User: My target is a CBS domain-containing protein from Flavobacteriaceae: MEKAAFLEAHVFTDLKKIENKSTQEDIHLFSETDFQTILERVEHFGIGIFTITSWLDGKTSGVCTHEEFKRKTTDSKWYKKAFLTFKTATPAMSYTATYKVSARLLAR

My starting minibinder has 71 residues: MRRATLEQLERYLERLEREATGPRARALVRRALREFRRNPPRNRIQIFALFIQEIIALMEEEDREAARRLQ

Predicted structure:
């Protein structure tokens, strides 16, 4: 199974992608509420996250990477803390992330 | 609880350049660094955000290609 197909079937299912002309075709933007659901699913599958980017009014607002937290991409503590930081600083932003889906998840 | 500074984002890209296993990802990271550095600070987060998706995707593709050559 391809990475994009896995994400669509298991992570993005039933969530609403926000259209944004500033993003590339492969960049999927989600509301704060939907991104919370994404992080829960990501943790469930053991998917890694390299970066989280926040967006406000069609423009990037901030970025976190797993490196600032000195943790692996799959360690949910970093991306949960990063998301909490974004939410408390500015409500109702939208979010993108870069994902690491292991070959084992894709093989079966 | 830290948002990445512009310096940290630049260092992250420099790390990706060192970690890239193939020439296409390495070239893309170098392009991202060049665009990042040539743009004023207010644009740099967006430059990072637009490049990082393609960089990660290309690194993963080249890692898979390298793994196949070893089999």
């Amino acid at each position: 199974m391809e990475k994009a197909a896995f994400l669509e079937a298991h992570v993005f299912t039933d969530l609403k992608k926000i259209e944004n002309k500033s993003t590339q075709e492969d960049i999927h933007l989600f509301s704060e509420t939907d991104f919370q659901t994404i992080l829960e699913r990501v943790e469930h599958f053991g998917i890694g996250i390299f970066t989280i980017t926040s967006w406000l009014d069609g423009k990037t607002s901030g970025v976190c990477t797993h490196e600032e937290f000195k943790r692996k991409t799959t360690d949910s503590k970093w991306y949960k803390k990063a998301f909490l930081t974004f939410k408390t600083a500015t409500p109702a932003m939208s979010y993108t992330a870069t994902y690491k889906v292991s070959a084992r998840l894709l093989a079966r | 609880m830290r948002r990445a500074t512009l310096e940290q984002l630049e260092r992250y890209l420099e790390r990706l350049e060192r970690e890239a296993t193939g020439p296409r990802a390495r070239a893309l990271v170098r392009r991202a660094l060049r665009e990042f550095r040539r743009n004023p600070p207010r644009n740099r987060i967006q430059i990072f955000a637009l490049f990082i998706q393609e960089i990660i995707a290309l690194m993963e593709e080249e890692d898979r290609e390298a793994a196949r050559r070893l089999q």

Where do they meet?

Model: Binder helix 3 lies against the target's strands, with F48 on target T51 and V63, I52 on target T98, and I56 on target F50 and T98. Binder Q53 reaches target loop residue I27, and binder E60 pairs with target K3. From helix 1, binder Q8, Y12 and R15 meet the target's helical stretch from H66 to E68. All structures and binding changes here are computed predictions, not observations.

User: If Q8M/Q53T were the only difference from the start, would binding remain the same?

Model: No, it is predicted to fall sharply, so the start remains the current lead. Binder Q8 rests on target E68, while Q53 contacts target I27 and T98 and hydrogen-bonds to the backbone of target A97. Threonine may be too short for that reach, but the design has no reliable pose to confirm it.

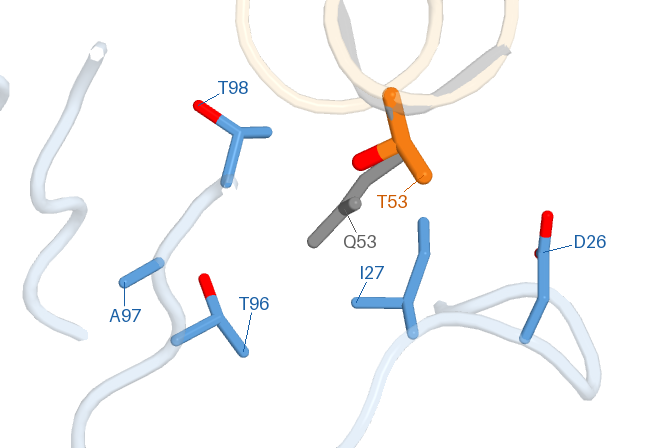
Q53T near target I27, A97 and T98, with the old side chain gray, the new one orange and target residues blue. Each close-up shows one of several predicted models, with close polar atoms joined by dashes; a bond that most other predictions lack is treated as absent in the text.

User: Would the binder bind better or worse after L9V/R15H/L50V/E54D?

Model: Neither, predicted binding is similar, and the current lead stays. Binder V9 only grazes target V63, H15 loses arginine's salt bridge to target E67, and D54 brings a negative charge near target D26. New contacts, including binder V50 against target Q24, may compensate.

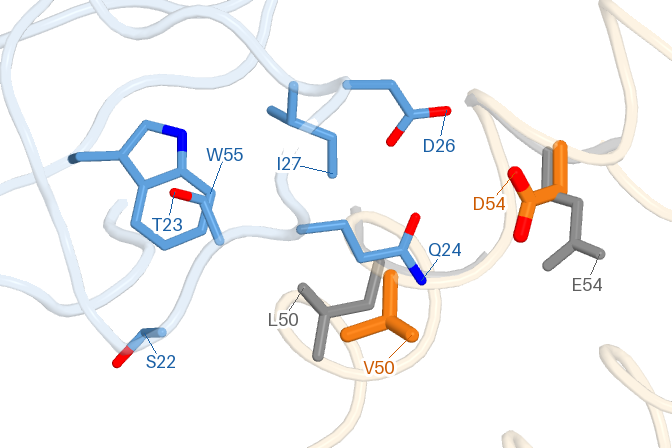
L50V/E54D beside target Q24, D26 and I27.

User: I'm worried R3K/A4T/L9H/F48L might wreck binding. Should I be?

Model: Yes, binding is predicted to worsen greatly, with no dependable pose. In the current lead, binder R3 hydrogen-bonds to the backbone of target S61, and binder A4, L9 and F48 all meet target V63. Disturbing several partners of that valine may be too much.

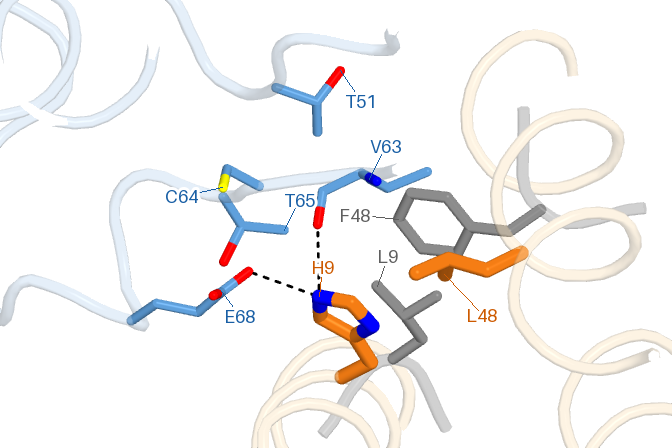
L9H/F48L with target T51, V63 and T65.

User: With only M1Q/Y12Q changed, would binding stay the same?

Model: No, it is expected to drop steeply. Binder M1 hardly meets the target, but Y12 lies across target T51, T65, H66 and E67. Losing that broad ring is the likelier cause, though the new arrangement is uncertain.

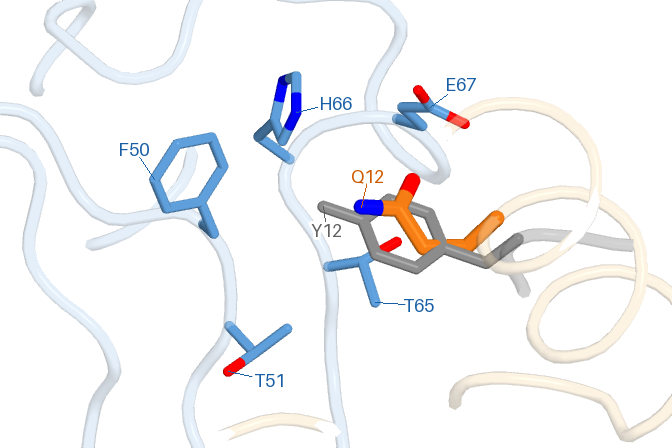
Y12Q beside target T51, T65, H66 and E67.

User: Is binding better or worse after R15A/F48L/I52T/Q53A?

Model: Much worse, by prediction, and no clear pose emerges. The substitutions remove the charge pairing with target E67, the ring on target T51 and V63, and bulk over target T98. Their costs cannot be separated.

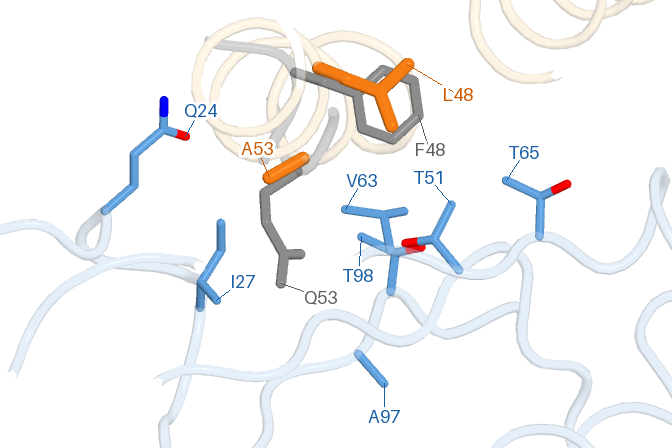
Q53A/F48L with target I27, T51, V63 and T98.

User: Should I worry that Q8M/I45A/L50R/D63E might wreck binding?

Model: No, predicted binding improves, and this becomes the current lead. Binder M8 still rests on target E68, A45 and R50 only brush the target, and E63 makes no lasting contact. Binder Y12 gains a hydrogen bond to target H66, and Q46 gains one to the backbone of target T60, while binder R3 and A4 lose theirs. The binder may be settling differently, but no single substitution earns the credit. Since M8 is tolerated here, Q53T looks the likelier problem in Q8M/Q53T.

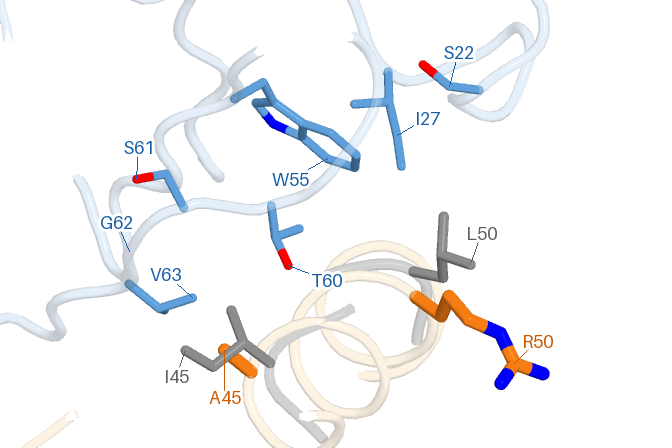
I45A/L50R near target I27, T60 and V63.

User: If M1E/F48Y were the only difference from the current lead, would binding hold steady?

Model: No, a large decrease is predicted, without a trustworthy pose. Binder M1 has no stable contact, whereas F48 sits against target T51, V63 and T65. Tyrosine's extra hydroxyl may lack room or a hydrogen-bond partner there.

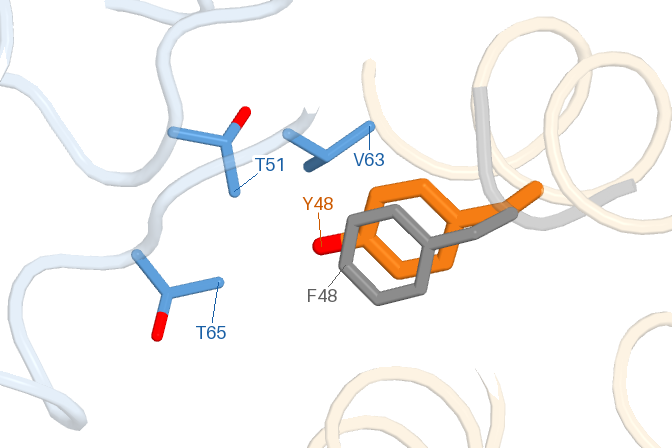
F48Y against target T51, V63 and T65.

User: Better or worse with Q46E/F48V?

Model: Far worse, in the prediction. Binder E46 touches target T60 but loses glutamine's hydrogen bonds to it. Binder V48 leaves target T51 and T65 and scarcely reaches V63, suggesting that a small hydrophobic group cannot replace the ring.

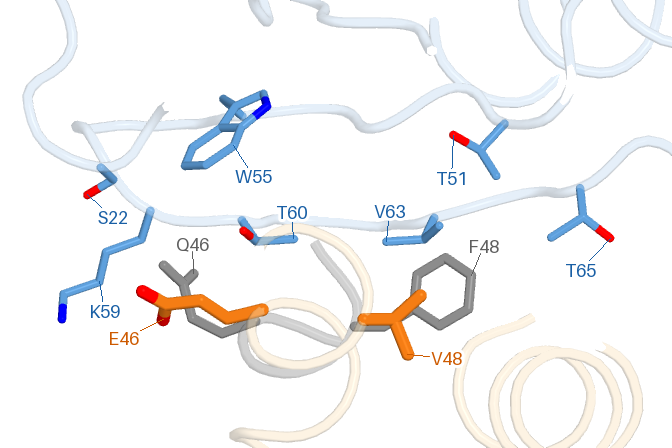
Q46E/F48V with target T51, T60, V63 and T65.

User: I'm worried about Q46P/E54R. Should I be?

Model: No, it is expected to enhance binding, and both substitutions join the current lead. Binder P46 trades hydrogen bonds for packing against target T60, R54 has no regular partner, and the backbone of binder R50 gains a hydrogen bond to target Q24. Proline may stabilize the beginning of helix 3, though its effect is not isolated.

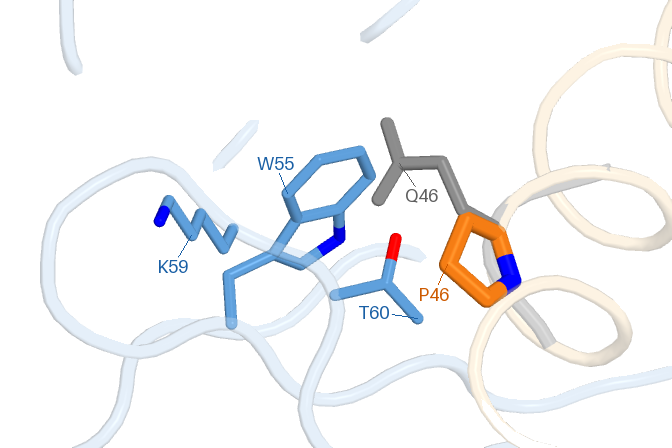
Q46P beside target W55, K59 and T60.

User: Would binding be unchanged with just V29I/A57D added?

Model: No, it is predicted to increase, making this the current lead. Binder position 29, in helix 2, has no steady target contact before or after. Binder D57 puts a negative charge near target D26, where alanine makes no lasting contact. That would normally repel, so the contacts don't explain the gain.

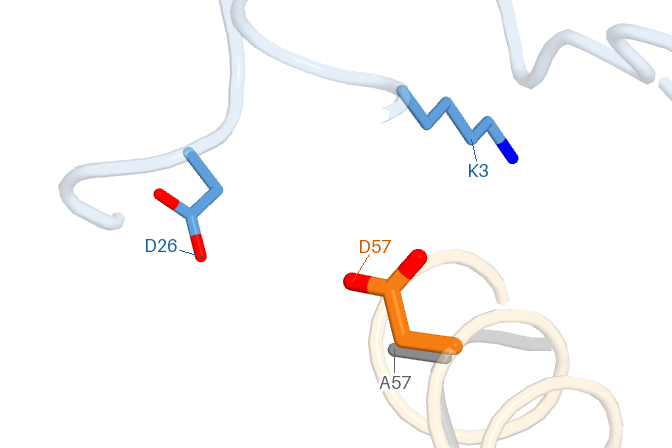
A57D near target K3 and D26.

User: Would it bind better or worse after R44A/P46Q?

Model: Much worse, according to the prediction. Binder Q46 regains a hydrogen bond to target T60, and D57 pairs with target K3, while binder position 44 stays out of contact. Those gains don't explain a loss, so proline's rigidity or R44's role within the binder may matter.

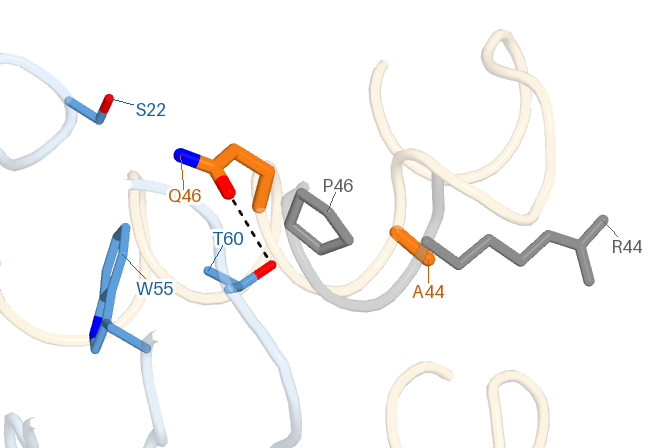
P46Q/R44A with target S22, W55 and T60.

User: Should I fear that P46Q/Q53T wrecks binding?

Model: Yes, modelled binding worsens greatly, even though binder Q46 hydrogen-bonds to target T60 and touches W55. Binder T53 keeps target I27 but loses target T98, as does binder I56. Uncovering T98 may be costly, and so may removing proline again.

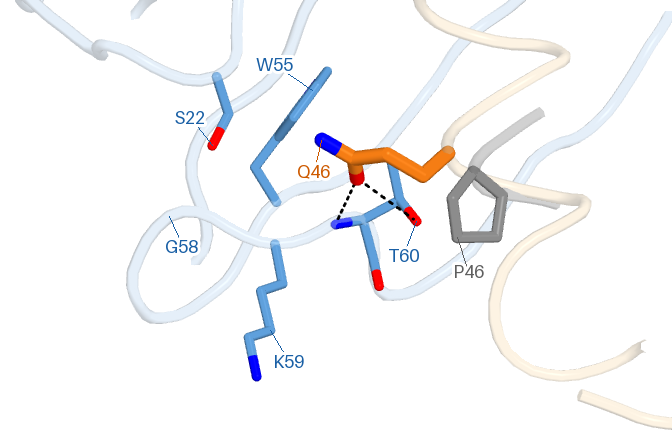
P46Q near target W55, K59 and T60.

User: If only M8H/Y12R/R15Y/P46L differed, would binding stay level?

Model: No, it is predicted to plunge, leaving the pose unresolved. This replaces the binder's partners for target T65 through E68, including the salt bridge to E67, along with the proline on target T60. Any of these could contribute.

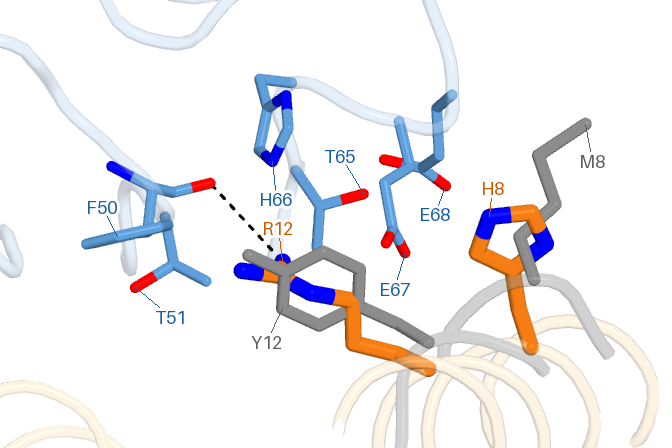
Y12R/M8H beside target T65, H66, E67 and E68.

User: Would the binder bind better or worse after M8L/A49E?

Model: Far worse, as modelled. Binder L8 keeps the contact with target E68. Where binder A49 only skims the strands, E49 presses against target T53, W55 and T60 and hydrogen-bonds to target T53 and T96. However, binder P46 loses target T60, and R50 loses target Q24. Burying a larger, charged group may cost more than its new bonds repay.

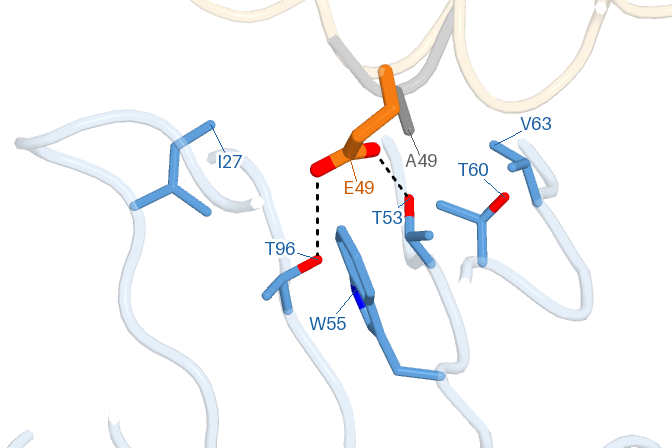
A49E among target T53, W55, T60 and T96.

User: I'm worried R15Y/A45V/Q53D/E60D might ruin binding. Should I be?

Model: Yes, a severe loss is predicted, with no convincing pose. Tyrosine cannot keep binder R15's salt bridge to target E67, and valine adds bulk near target T60. The shorter aspartates may fail to reach target I27 and T98 from position 53, and target K3 from position 60.

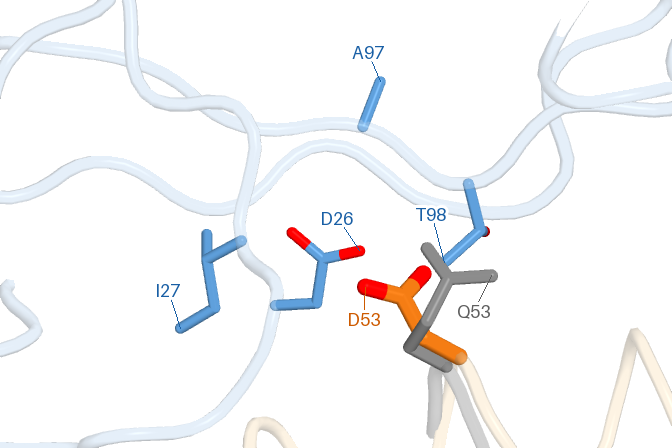
Q53D near target D26, I27 and T98.

User: Would Y12F/E60Y alone leave binding the same?

Model: No, it is expected to decrease. Binder F12 keeps the ring's contacts and adds target F50 and T51, but loses the hydrogen bond to target H66. Binder Y60 lies against target K3 and L106 without the salt bridge, though binder D57 now pairs with K3. The extra packing apparently doesn't replace the original polar contacts.

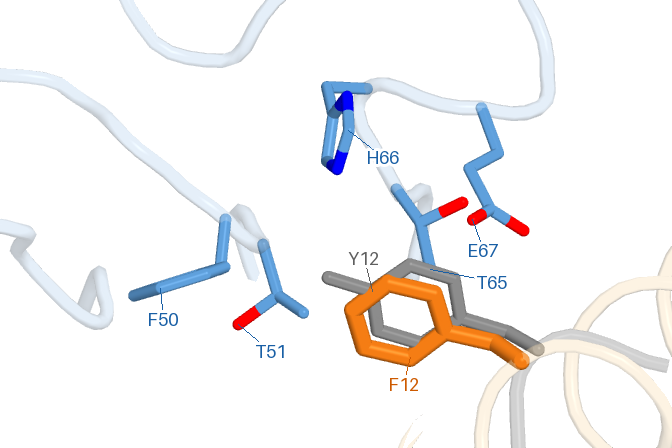
Y12F with target F50, T51, H66 and E67.

User: Better or worse after Y12N/R15N?

Model: Predicted binding is far worse, and the binder's placement is unclear. Short, neutral asparagines probably can neither cover target T65 through E67 as binder Y12 does nor replace R15's charge pairing.

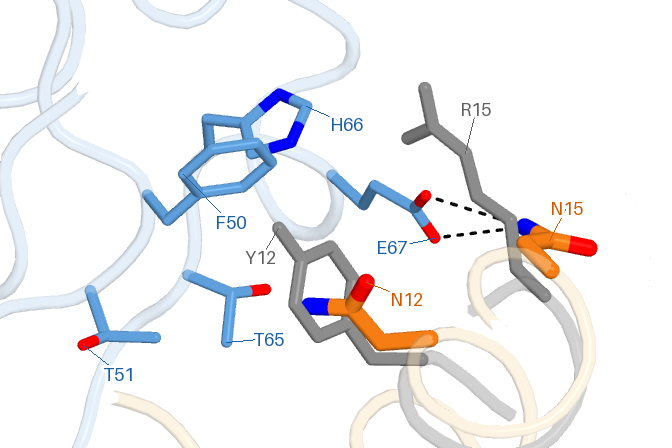
Y12N/R15N beside target T65, H66 and E67.

User: Is there reason to worry about M8R/I47V?

Model: Yes, computed binding weakens greatly. Binder R8 rests on target E68 as methionine does, forming no salt bridge, and binder position 47 has no stable target contact either way. The contacts leave this loss unexplained.

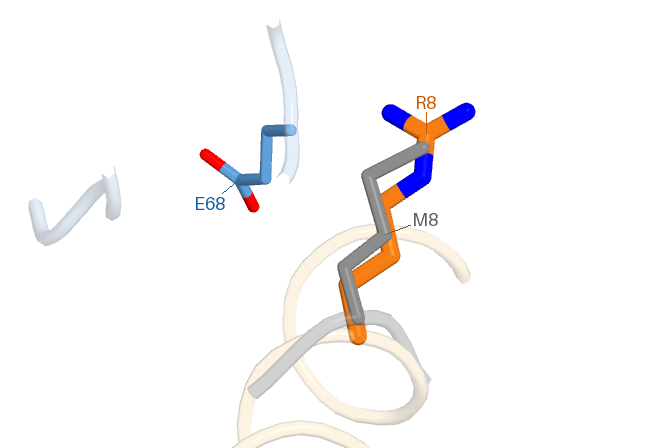
M8R next to target E68.

User: If F48R/E60R were the only difference, would binding remain the same?

Model: No, a steep decline is predicted, with no reliable pose. One arginine puts charge where binder F48 meets target T51, V63 and T65. The other replaces the acid paired with target K3 and would probably repel that lysine.

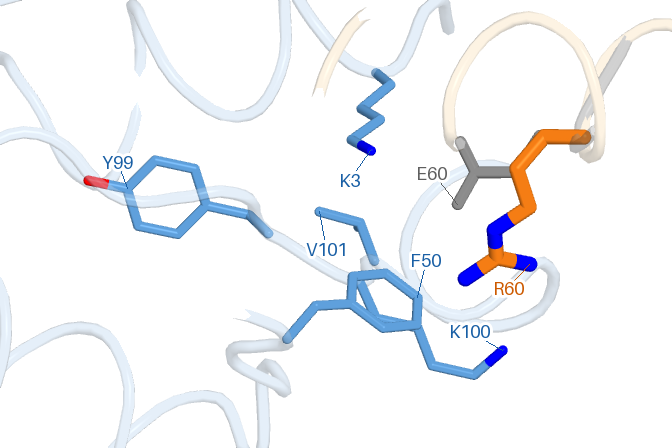
E60R laid onto the earlier design's pose, near target K3, F50 and Y99.

User: Which design is best overall, and what does this target want?

Model: The best carries Q8M/V29I/I45A/Q46P/L50R/E54R/A57D/D63E. It has a confidently modelled interface and is predicted to bind far better than the start: MRRATLEMLERYLERLEREATGPRARALIRRALREFRRNPPRNRAPIFARFIQRIIDLMEEEEREAARRLQ

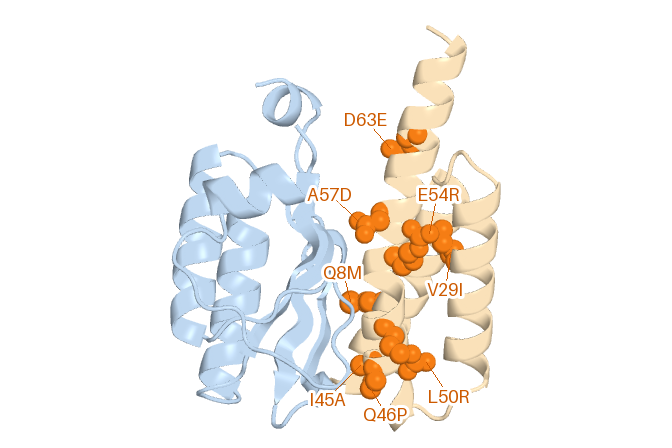
The whole final complex, with the target pale blue, the binder pale orange and side chains that differ from the start as orange spheres.

The predictions favor two aromatic anchors on the binder: phenylalanine at 48 over target T51, V63 and T65, and tyrosine at 12 along target T65 through E67, hydrogen-bonded to H66. Around them, hydrophobic binder L9, I52 and I56 cover the strands, M8 meets target E68, and a long, neutral glutamine at 53 spans target I27 and T98. Complementary charges complete the site, with binder R15 facing target E67 and binder E60 facing target K3.

Near target T60, the predictions favor compact binder residues, with proline at 46 and alanine at 45 and 49. They disfavor designs that replace either anchor, shorten Q53, put glutamate at 49 or reverse the charge at 60, and extra hydrogen bonds alone do not guarantee a predicted gain. Because every design changes several residues at once, each of these preferences remains an inference.